The surface this nanobody covers on a Desulfovibrionaceae fatty-acid–CoA ligase comprises an exposed strand, a neighbouring helix and several loops, mixing hydrophobic and charged side chains.

Target sequence: MELAPLTRSVACRRYRDGRMADITDDVATEIRVTLEVAGHGRRTLYAAPIDPEVLALGHAALDLLAPGTIPVVTAAEGLAFVLEARPDPRPGPRPALPGSLPAAALLGLVRRFIAEPGLWDGTGCFHRAALYDTTTGEFVVRAEDIGRHNCLDRLAGFGVRLDLCLPELVLFLSCRVTASMMHKALRAGIRMVVSRSAVTGAALAAAQDAGATLVGFARDAEERFTIFTDPSGRVGL

Starting nanobody: QLQLVESGGGLVQAGGSMRLSCAASRNISDDTVGWHRQAPGKQRELVAKIGRGSTDYADSVKGRFTISRDNTKNTVYLQMNSLKVEDTAVYYCAAAHYFLVAKYWGQGTQVTVSS

The two are predicted to dock like this:
Amino acid sequence: MELAPLTRSVACRRYRDGRMADITDDVATEIRVTLEVAGHGRRTLYAAPIDPEVLALGHAALDLLAPGTIPVVTAAEGLAFVLEARPDPRPGPRPALPGSLPAAALLGLVRRFIAEPGLWDGTGCFHRAALYDTTTGEFVVRAEDIGRHNCLDRLAGFGVRLDLCLPELVLFLSCRVTASMMHKALRAGIRMVVSRSAVTGAALAAAQDAGATLVGFARDAEERFTIFTDPSGRVGL
Amino acid sequence: QLQLVESGGGLVQAGGSMRLSCAASRNISDDTVGWHRQAPGKQRELVAKIGRGSTDYADSVKGRFTISRDNTKNTVYLQMNSLKVEDTAVYYCAAAHYFLVAKYWGQGTQVTVSS
């Protein structure tokens, strides 16, 4: 199936210095993805036109299915997916953690996370997320989307597709960490979150309740970050 | 996992044309796919790549080579025209999902351009 272009050019007007000018500019394309999971419900998602199947897998895994099950796509027609819940053959939740990182290394990782050119950098409307493997020293998977929650869904979808052990990976985010983002990350099994942006008090409370590490204001250009909670000592000197 | 199989290489006279094919074992519509080449005694270099709505070419092949894809056949092509002796190399297909870091490689196909 051939997906829509990533952007389209539109005719518009720009106000600058007291003048109007006719210009063209690019806007991001959205697609409407639907998914249905027998016995668990239906969802409609608006997303970037990249790999809607992985988005559907992740959304079902995180928001629809009961613990101990994984989603399987059983039918697809265009942007509509039918899924089933199957028993998860993987071991249950484990106290797995990423390896610890020196603070200077964490700053270097933030630089690497941002340095990768995005597909939609010119539009300004996209969020980024990525999973980093402390054992290999490499990012494994990244996601971009107009919705910050879609980014997490995509990462979880790759977790299902590639059988990734998400608790061993570090989640990097470009967006603010709200309660809903933090809870979604925790449902994915994530135990360490690093955001370039702010965190809310409710997100912090959720991280504390789970014993997870939450880092915010990770600004490579300012050579700083804030450790809001790190009871397992994932970040050291 | 992704398996890639190149075909279409061989011997061709300078000035001639050749089309390489790279067949993938799964849908690659969300992958960046590239052709690389390695001449004897040289490092592997990117020749051309195709992603979502974009193509990119090494300066040495611009105007002569065209990369294209057929997502219904899970196949990427490299059309090589106006071939030169310096185009002689083993040509490798490589693919990576846009969102994945891991890259998968084919075994390569030999292209030999004789004068």
């Amino acid at each position: 199936m051939e997906l829509a272009p990533l952007t389209r050019s539109v005719a518009c007007r720009r106000y600058r210095d007291g003048r109007m000018a006719d210009i063209t500019d690019d806007v991001a394309t959205e697609i409407r993805v639907t998914l249905e999971v027998a016995g668990h419900g239906r969802r409609t998602l608006y997303a970037a036109p990249i790999d809607p199947e992985v988005l559907a897998l992740g959304h079902a895994a995180l928001d629809l299915l009961a613990p101990g099950t994984i989603p399987v796509v059983t039918a697809a027609e265009g942007l509509a997916f039918v899924l089933e819940a199957r028993p998860d053959p993987r071991p249950g939740p484990r106290p797995a953690l990423p390896g610890s990182l020196p603070a200077a290394a964490l700053l270097g990782l933030v630089r690497r996370f941002i340095a990768e050119p995005g597909l939609w950098d010119g539009t300004g409307c996209f969020h980024r997320a990525a999973l980093y493997d402390t054992t290999t020293g490499e990012f494994v998977v990244r996601a971009e989307d107009i919705g910050r929650h879609n980014c997490l869904d995509r990462l979880a979808g790759f977790g299902v597709r590639l059988d990734l052990c998400l608790p061993e990976l570090v989640l990097f985010l470009s967006c603010r960490v709200t309660a809903s983002m933090m809870h979604k990350a925790l449902r994915a099994g994530i135990r360490m979150v690093v955001s370039r942006s702010a965190v809310t008090g409710a997100a912090l409370a959720a991280a504390q309740d789970a014993g997870a590490t939450l880092v915010g204001f990770a600004r490579d250009a300012e050579e700083r970050f804030t450790i809001f909670t790190d009871p397992s000592g994932r970040v050291g000197l | 996992q992704l398996q890639l199989v190149e075909s279409g290489g061989g011997l061709v006279q300078a000035g001639g044309s050749m089309r390489l094919s790279c067949a993938a074992s799964r849908n690659i519509s969300d992958d960046t796919v590239g052709w690389h080449r390695q001449a004897p005694g040289k490092q592997r270099e990117l020749v051309a790549k195709i992603g979502r709505g974009s193509t990119d070419y090494a300066d040495s092949v611009k105007g002569r080579f065209t990369i294209s894809r057929d997502n219904t056949k899970n196949t990427v092509y490299l059309q090589m025209n106006s071939l030169k002796v310096e185009d002689t190399a083993v040509y490798y297909c490589a693919a990576a999902h846009y969102f994945l870091v891991a890259k998968y490689w084919g075994q390569g196909t030999q292209v030999t351009v004789s004068s």

Numbering is sequential along each chain and follows no antibody scheme. All structures and outcomes here come from computation, not measurement.

Initially, the binder's CDR3 lies along target strand F139–E144 and reaches helix residues R154, F158 and L162. CDR1 meets target I50 and D51, while CDR2 touches the target's N-terminal loop. Each trial modifies the best design so far, called the template.

## Trial 1: D30N/F99L

Q: Binder D30 touches target I50 and D51, while binder F99 nestles among target I50, R142–E144, R154 and F158. Is D30N/F99L favourable or unfavourable for binding?

A: Strongly unfavourable, by prediction. No reliable bound arrangement emerges. Leucine may underfill the ring's site, but either substitution could be responsible.

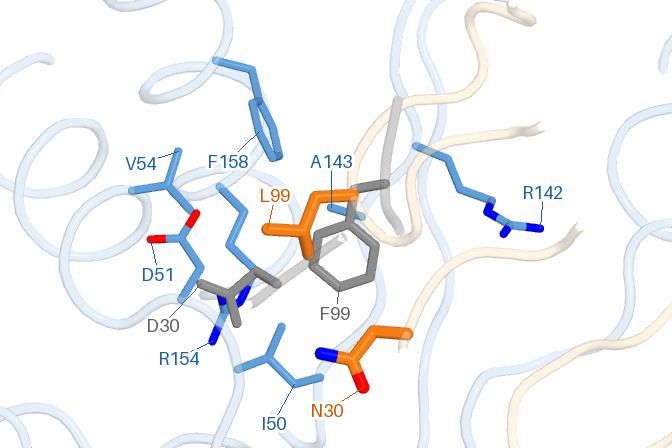
D30N/F99L is shown with old side chains in gray, new ones in orange, and target residues including I50, D51 and F158 in blue. In every panel, a dashed line is a polar contact in that particular model; a bond that most other predictions lack is treated as absent in the text.

## Trial 2: T32V/V101Y

Q: In CDR1, T32 has no persistent target contact. In CDR3, V101 touches target F139 and pairs with the V140 backbone. How does T32V/V101Y stack up against the template on binding?

A: Predicted to be ahead, it becomes the template. Y101 spans target F139 through R142, although the backbone pairing disappears, as does a hydrogen bond from binder N71 to target E2. The ring's wider coverage may help, but an indirect contribution from V32 cannot be excluded.

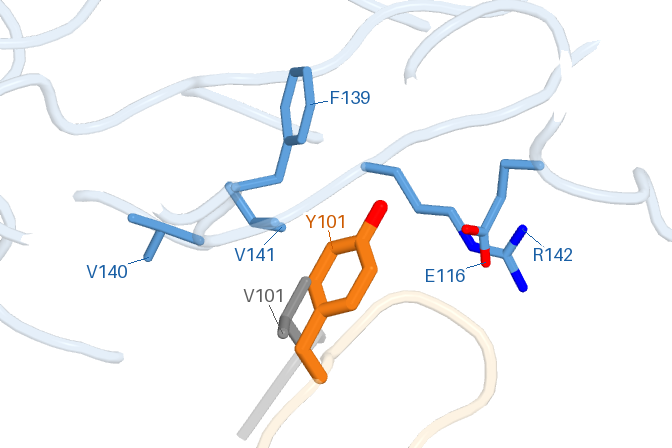
V101Y appears beside target E116 and F139–R142.

## Trial 3: G51F

Q: G51 in CDR2 makes no lasting contact with the target. Would G51F make binding worse or better?

A: Better, as modelled, and the substitution is kept. F51 rests against target L6, I50 and L119, probably burying a hydrophobic patch that glycine leaves open. Binder Y98 also gains contacts with target W120 and E144 and a hydrogen bond to the L119 backbone.

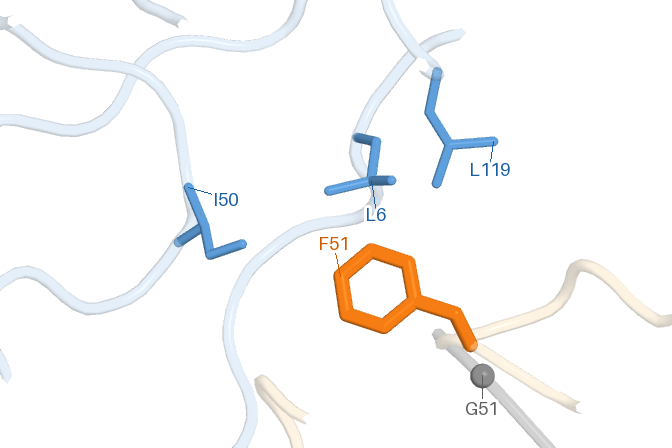
G51F is drawn with target L6, I50 and L119.

## Trial 4: F51A/Y98I

Q: Binder F51 covers that patch. In CDR3, Y98 touches target I50 and W120 and hydrogen-bonds with L119, R142 and E144. Which direction does binding move with F51A/Y98I?

A: Downward in the prediction, so the template stands. A51 loses the patch, and I98 keeps only a contact with target L119 and its backbone bond to R142. Binder F99 also loses target R154, and binder Y101 loses a hydrogen bond it had acquired to target E116. Removing either ring could explain the decline.

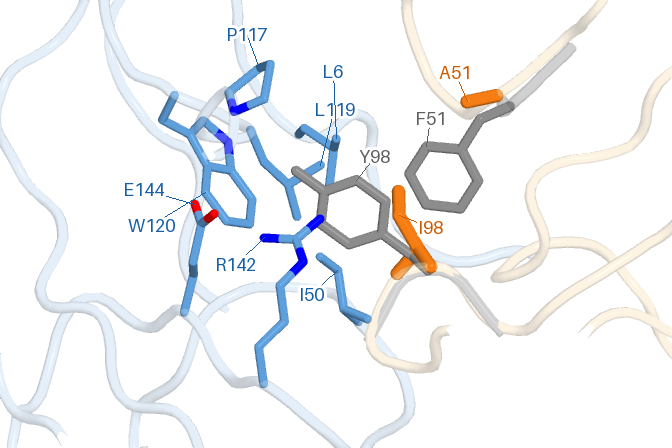
F51A/Y98I is shown near target L6, I50, L119, W120 and E144.

## Trial 5: R52A/L100F

Q: In CDR2, R52 touches target L3 and L6 and bonds to the P49 backbone. In CDR3, L100 sits against target V141, F158 and L162. True or false: R52A/L100F would cost some binding.

A: True, with a large predicted loss and no dependable complex. Alanine cannot make arginine's side-chain hydrogen bond, and phenylalanine may crowd the helix, but these effects are not separated.

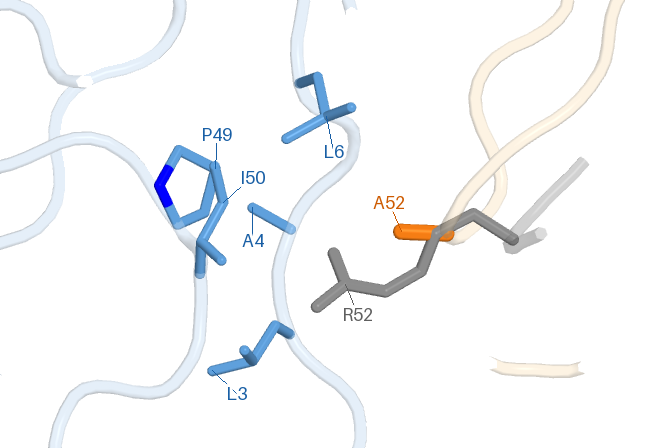
R52A appears with target L3, L6 and P49.

## Trial 6: S29H/A96S

Q: Neither S29 in CDR1 nor A96 in CDR3 consistently touches the target. Is S29H/A96S favourable or unfavourable for binding?

A: It is computed to be favourable, and both substitutions carry forward. H29 only grazes target M1, and S96 makes no stable contact, so the contacts do not explain the gain.

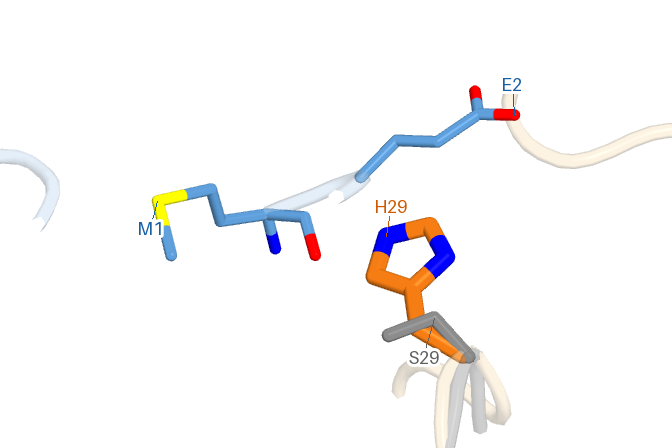
S29H is drawn beside target M1 and E2.

## Trial 7: F51H/H97R

Q: Binder F51 lies on target L6, I50 and L119. In CDR3, H97 hydrogen-bonds to target D51 and touches F158. How does F51H/H97R compare with the template?

A: Far behind in predicted binding, with no convincing placement. Polar histidine may suit the hydrophobic patch poorly, and arginine may be too long despite a charge complementary to target D51.

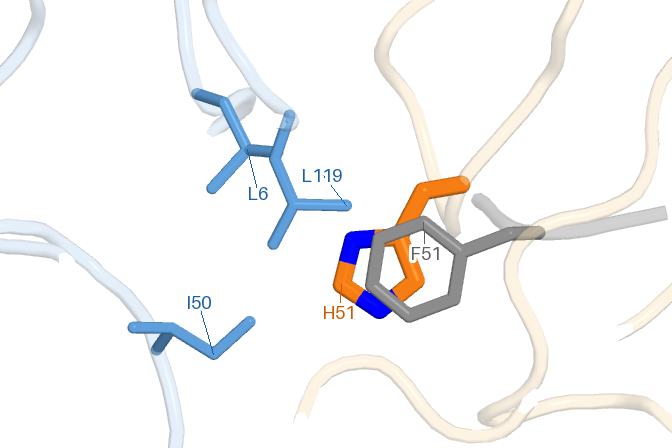
F51H is shown against target L6, I50 and L119.

## Trial 8: R52V/Y101E

Q: Binder R52 now contacts only the target P49 backbone. Binder Y101 covers target F139–R142 and hydrogen-bonds to E116. Would R52V/Y101E make binding worse or better?

A: Much worse, by prediction, leaving the contacts uncertain. Glutamate gives up the ring's packing and might repel target E116, while valine offers no side-chain hydrogen bond.

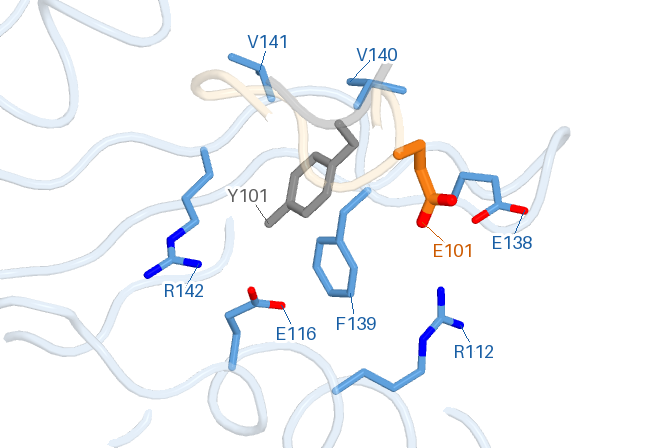
Y101E appears among target R112, E116 and E138–R142.

## Trial 9: R52T

Q: Binder R52 donates a hydrogen bond to the target P49 backbone. Which direction does binding move with R52T alone?

A: Downward, as computed. T52 touches target L6 but lacks the bond, and binder F51 loses its own contact with L6. Threonine is probably too short to replace arginine here.

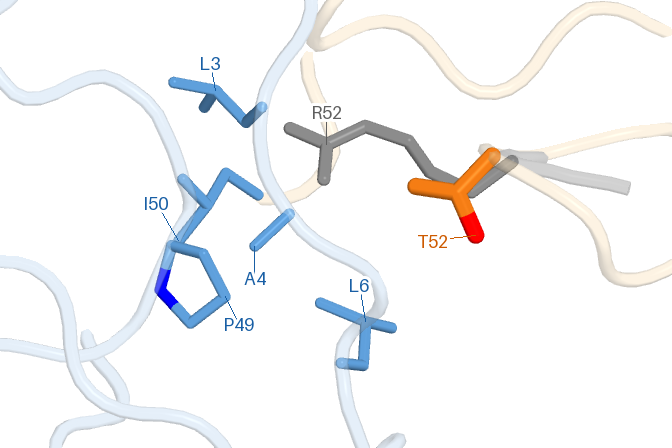
R52T is drawn with target L3, L6, P49 and I50.

## Trial 10: D30S/F99V

Q: Binder D30 bonds to the backbone of target D51 despite their like charges, and binder F99 sits between the target's strand, helix and I50. True or false: D30S/F99V would cost some binding.

A: True, and the expected loss is large. The nanobody shifts, S30 disengages, and V99 touches target V141 and F158 while keeping the backbone bond to R142. New hydrogen bonds, including those to target G118 and L6, apparently cannot offset the reduced packing and lost bonds to P49 and D51.

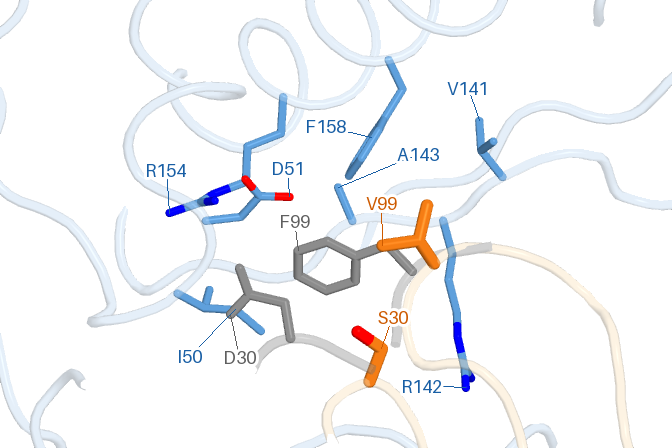
D30S/F99V is shown near target I50, D51, V141, R142 and F158.

## Trial 11: F99I

Q: Binder F99 contacts target I50, R142–E144, R154 and F158. Is F99I alone favourable or unfavourable for binding?

A: Strongly unfavourable in the prediction. I99 keeps the backbone bond to target R142 but packs against only V141 and F158. The nanobody shifts again, and its D30 leaves target I50 and D51. Hydrophobicity alone seems insufficient: the ring's reach and flat shape probably position the binder.

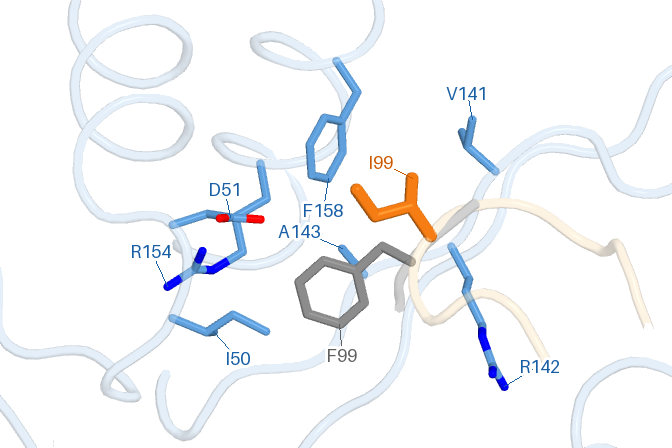
F99I appears with target I50, V141, R142, R154 and F158.

## Trial 12: L100F/Y101V

Q: Binder L100 meets target V141, F158 and L162, while binder Y101 covers the target strand and E116. How does L100F/Y101V stack up against the template?

A: Far behind in modelled binding, without a trustworthy complex. Valine at 101 allowed docking in the starting design, which casts suspicion on the bulkier F100, although L100F is never tested alone.

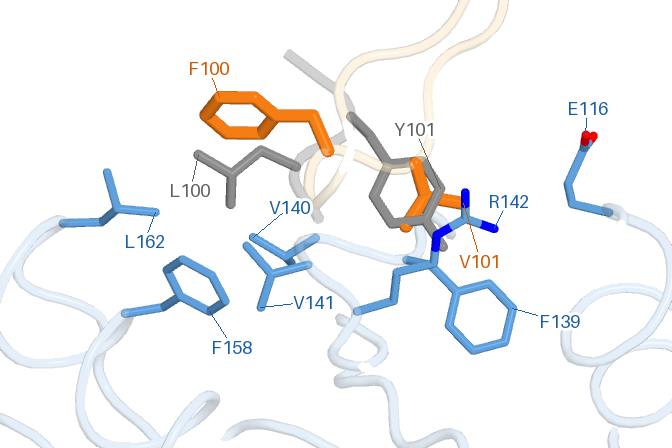
L100F/Y101V is drawn beside target E116, F139–R142, F158 and L162.

## Trial 13: D30E/R52P

Q: Binder D30 and R52 bond to the target backbone at D51 and P49, respectively. Would D30E/R52P make binding worse or better?

A: Much worse, as computed, with no clear docking. Glutamate's extra length may misplace one bond, while proline cannot supply the other and may distort CDR2.

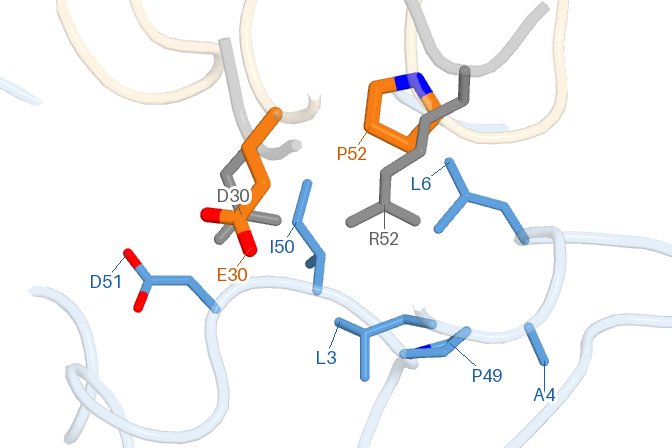
D30E/R52P is shown with target L6 and P49–D51.

## Trial 14: H29K/F99L

Q: Binder H29 brushes target M1, and binder F99 fills the site between the target's strand and helix. True or false: H29K/F99L would cost some binding.

A: True. Predicted binding falls sharply, and no reliable arrangement remains. Given the F99I result, losing the ring is the likelier cause, though K29 may contribute.

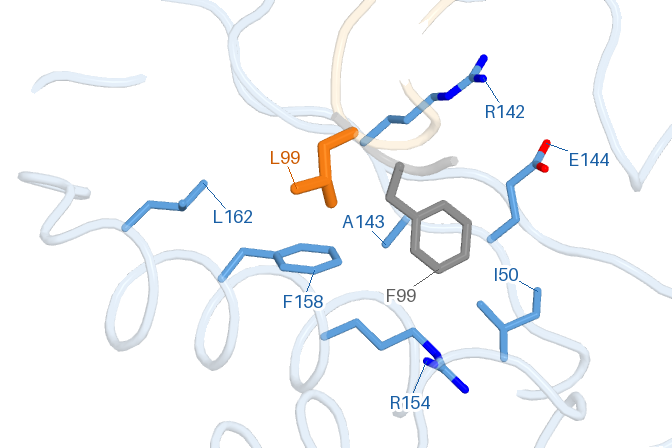
F99L appears among target I50, R142–E144, R154 and F158.

The best design is the trial 6 template, carrying S29H/T32V/G51F/A96S/V101Y. It ranks far above the start, with a confidently predicted interface.

Final sequence: QLQLVESGGGLVQAGGSMRLSCAASRNIHDDVVGWHRQAPGKQRELVAKIFRGSTDYADSVKGRFTISRDNTKNTVYLQMNSLKVEDTAVYYCAASHYFLYAKYWGQGTQVTVSS

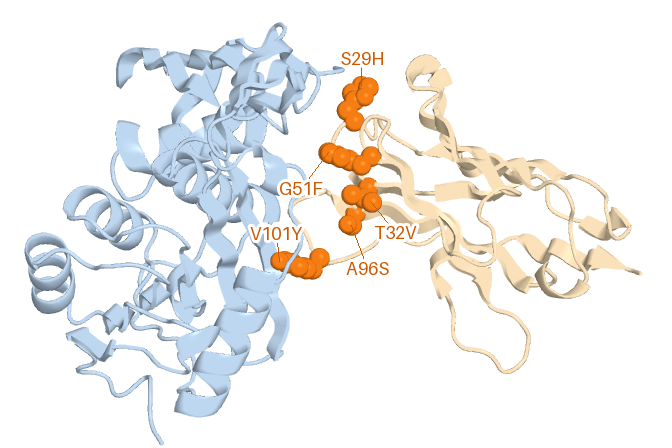
The whole final complex shows the target in pale blue and the binder in pale orange, with side chains that differ from the start as orange spheres.

Against this target, the predictions favour an aromatic-rich CDR3. Binder F99 sits between strand and helix, Y98 reaches target L119, W120 and E144, and Y101 covers the strand. Beside them, aliphatic L100 meets the helix and H97 bonds to target D51. CDR2 does best with a hydrophobic ring at 51 over target L6, I50 and L119, and a long hydrogen-bond donor, arginine, at 52. In CDR1, the short D30 side chain bonds to the target D51 backbone.

The clearest things to avoid are a branched aliphatic residue at binder position 99, a short side chain at 52 and an empty site at 51. Paired substitutions also suggest, less firmly, avoiding extra bulk at 100, negative charge at 101 and replacement of D30, H97 or Y98.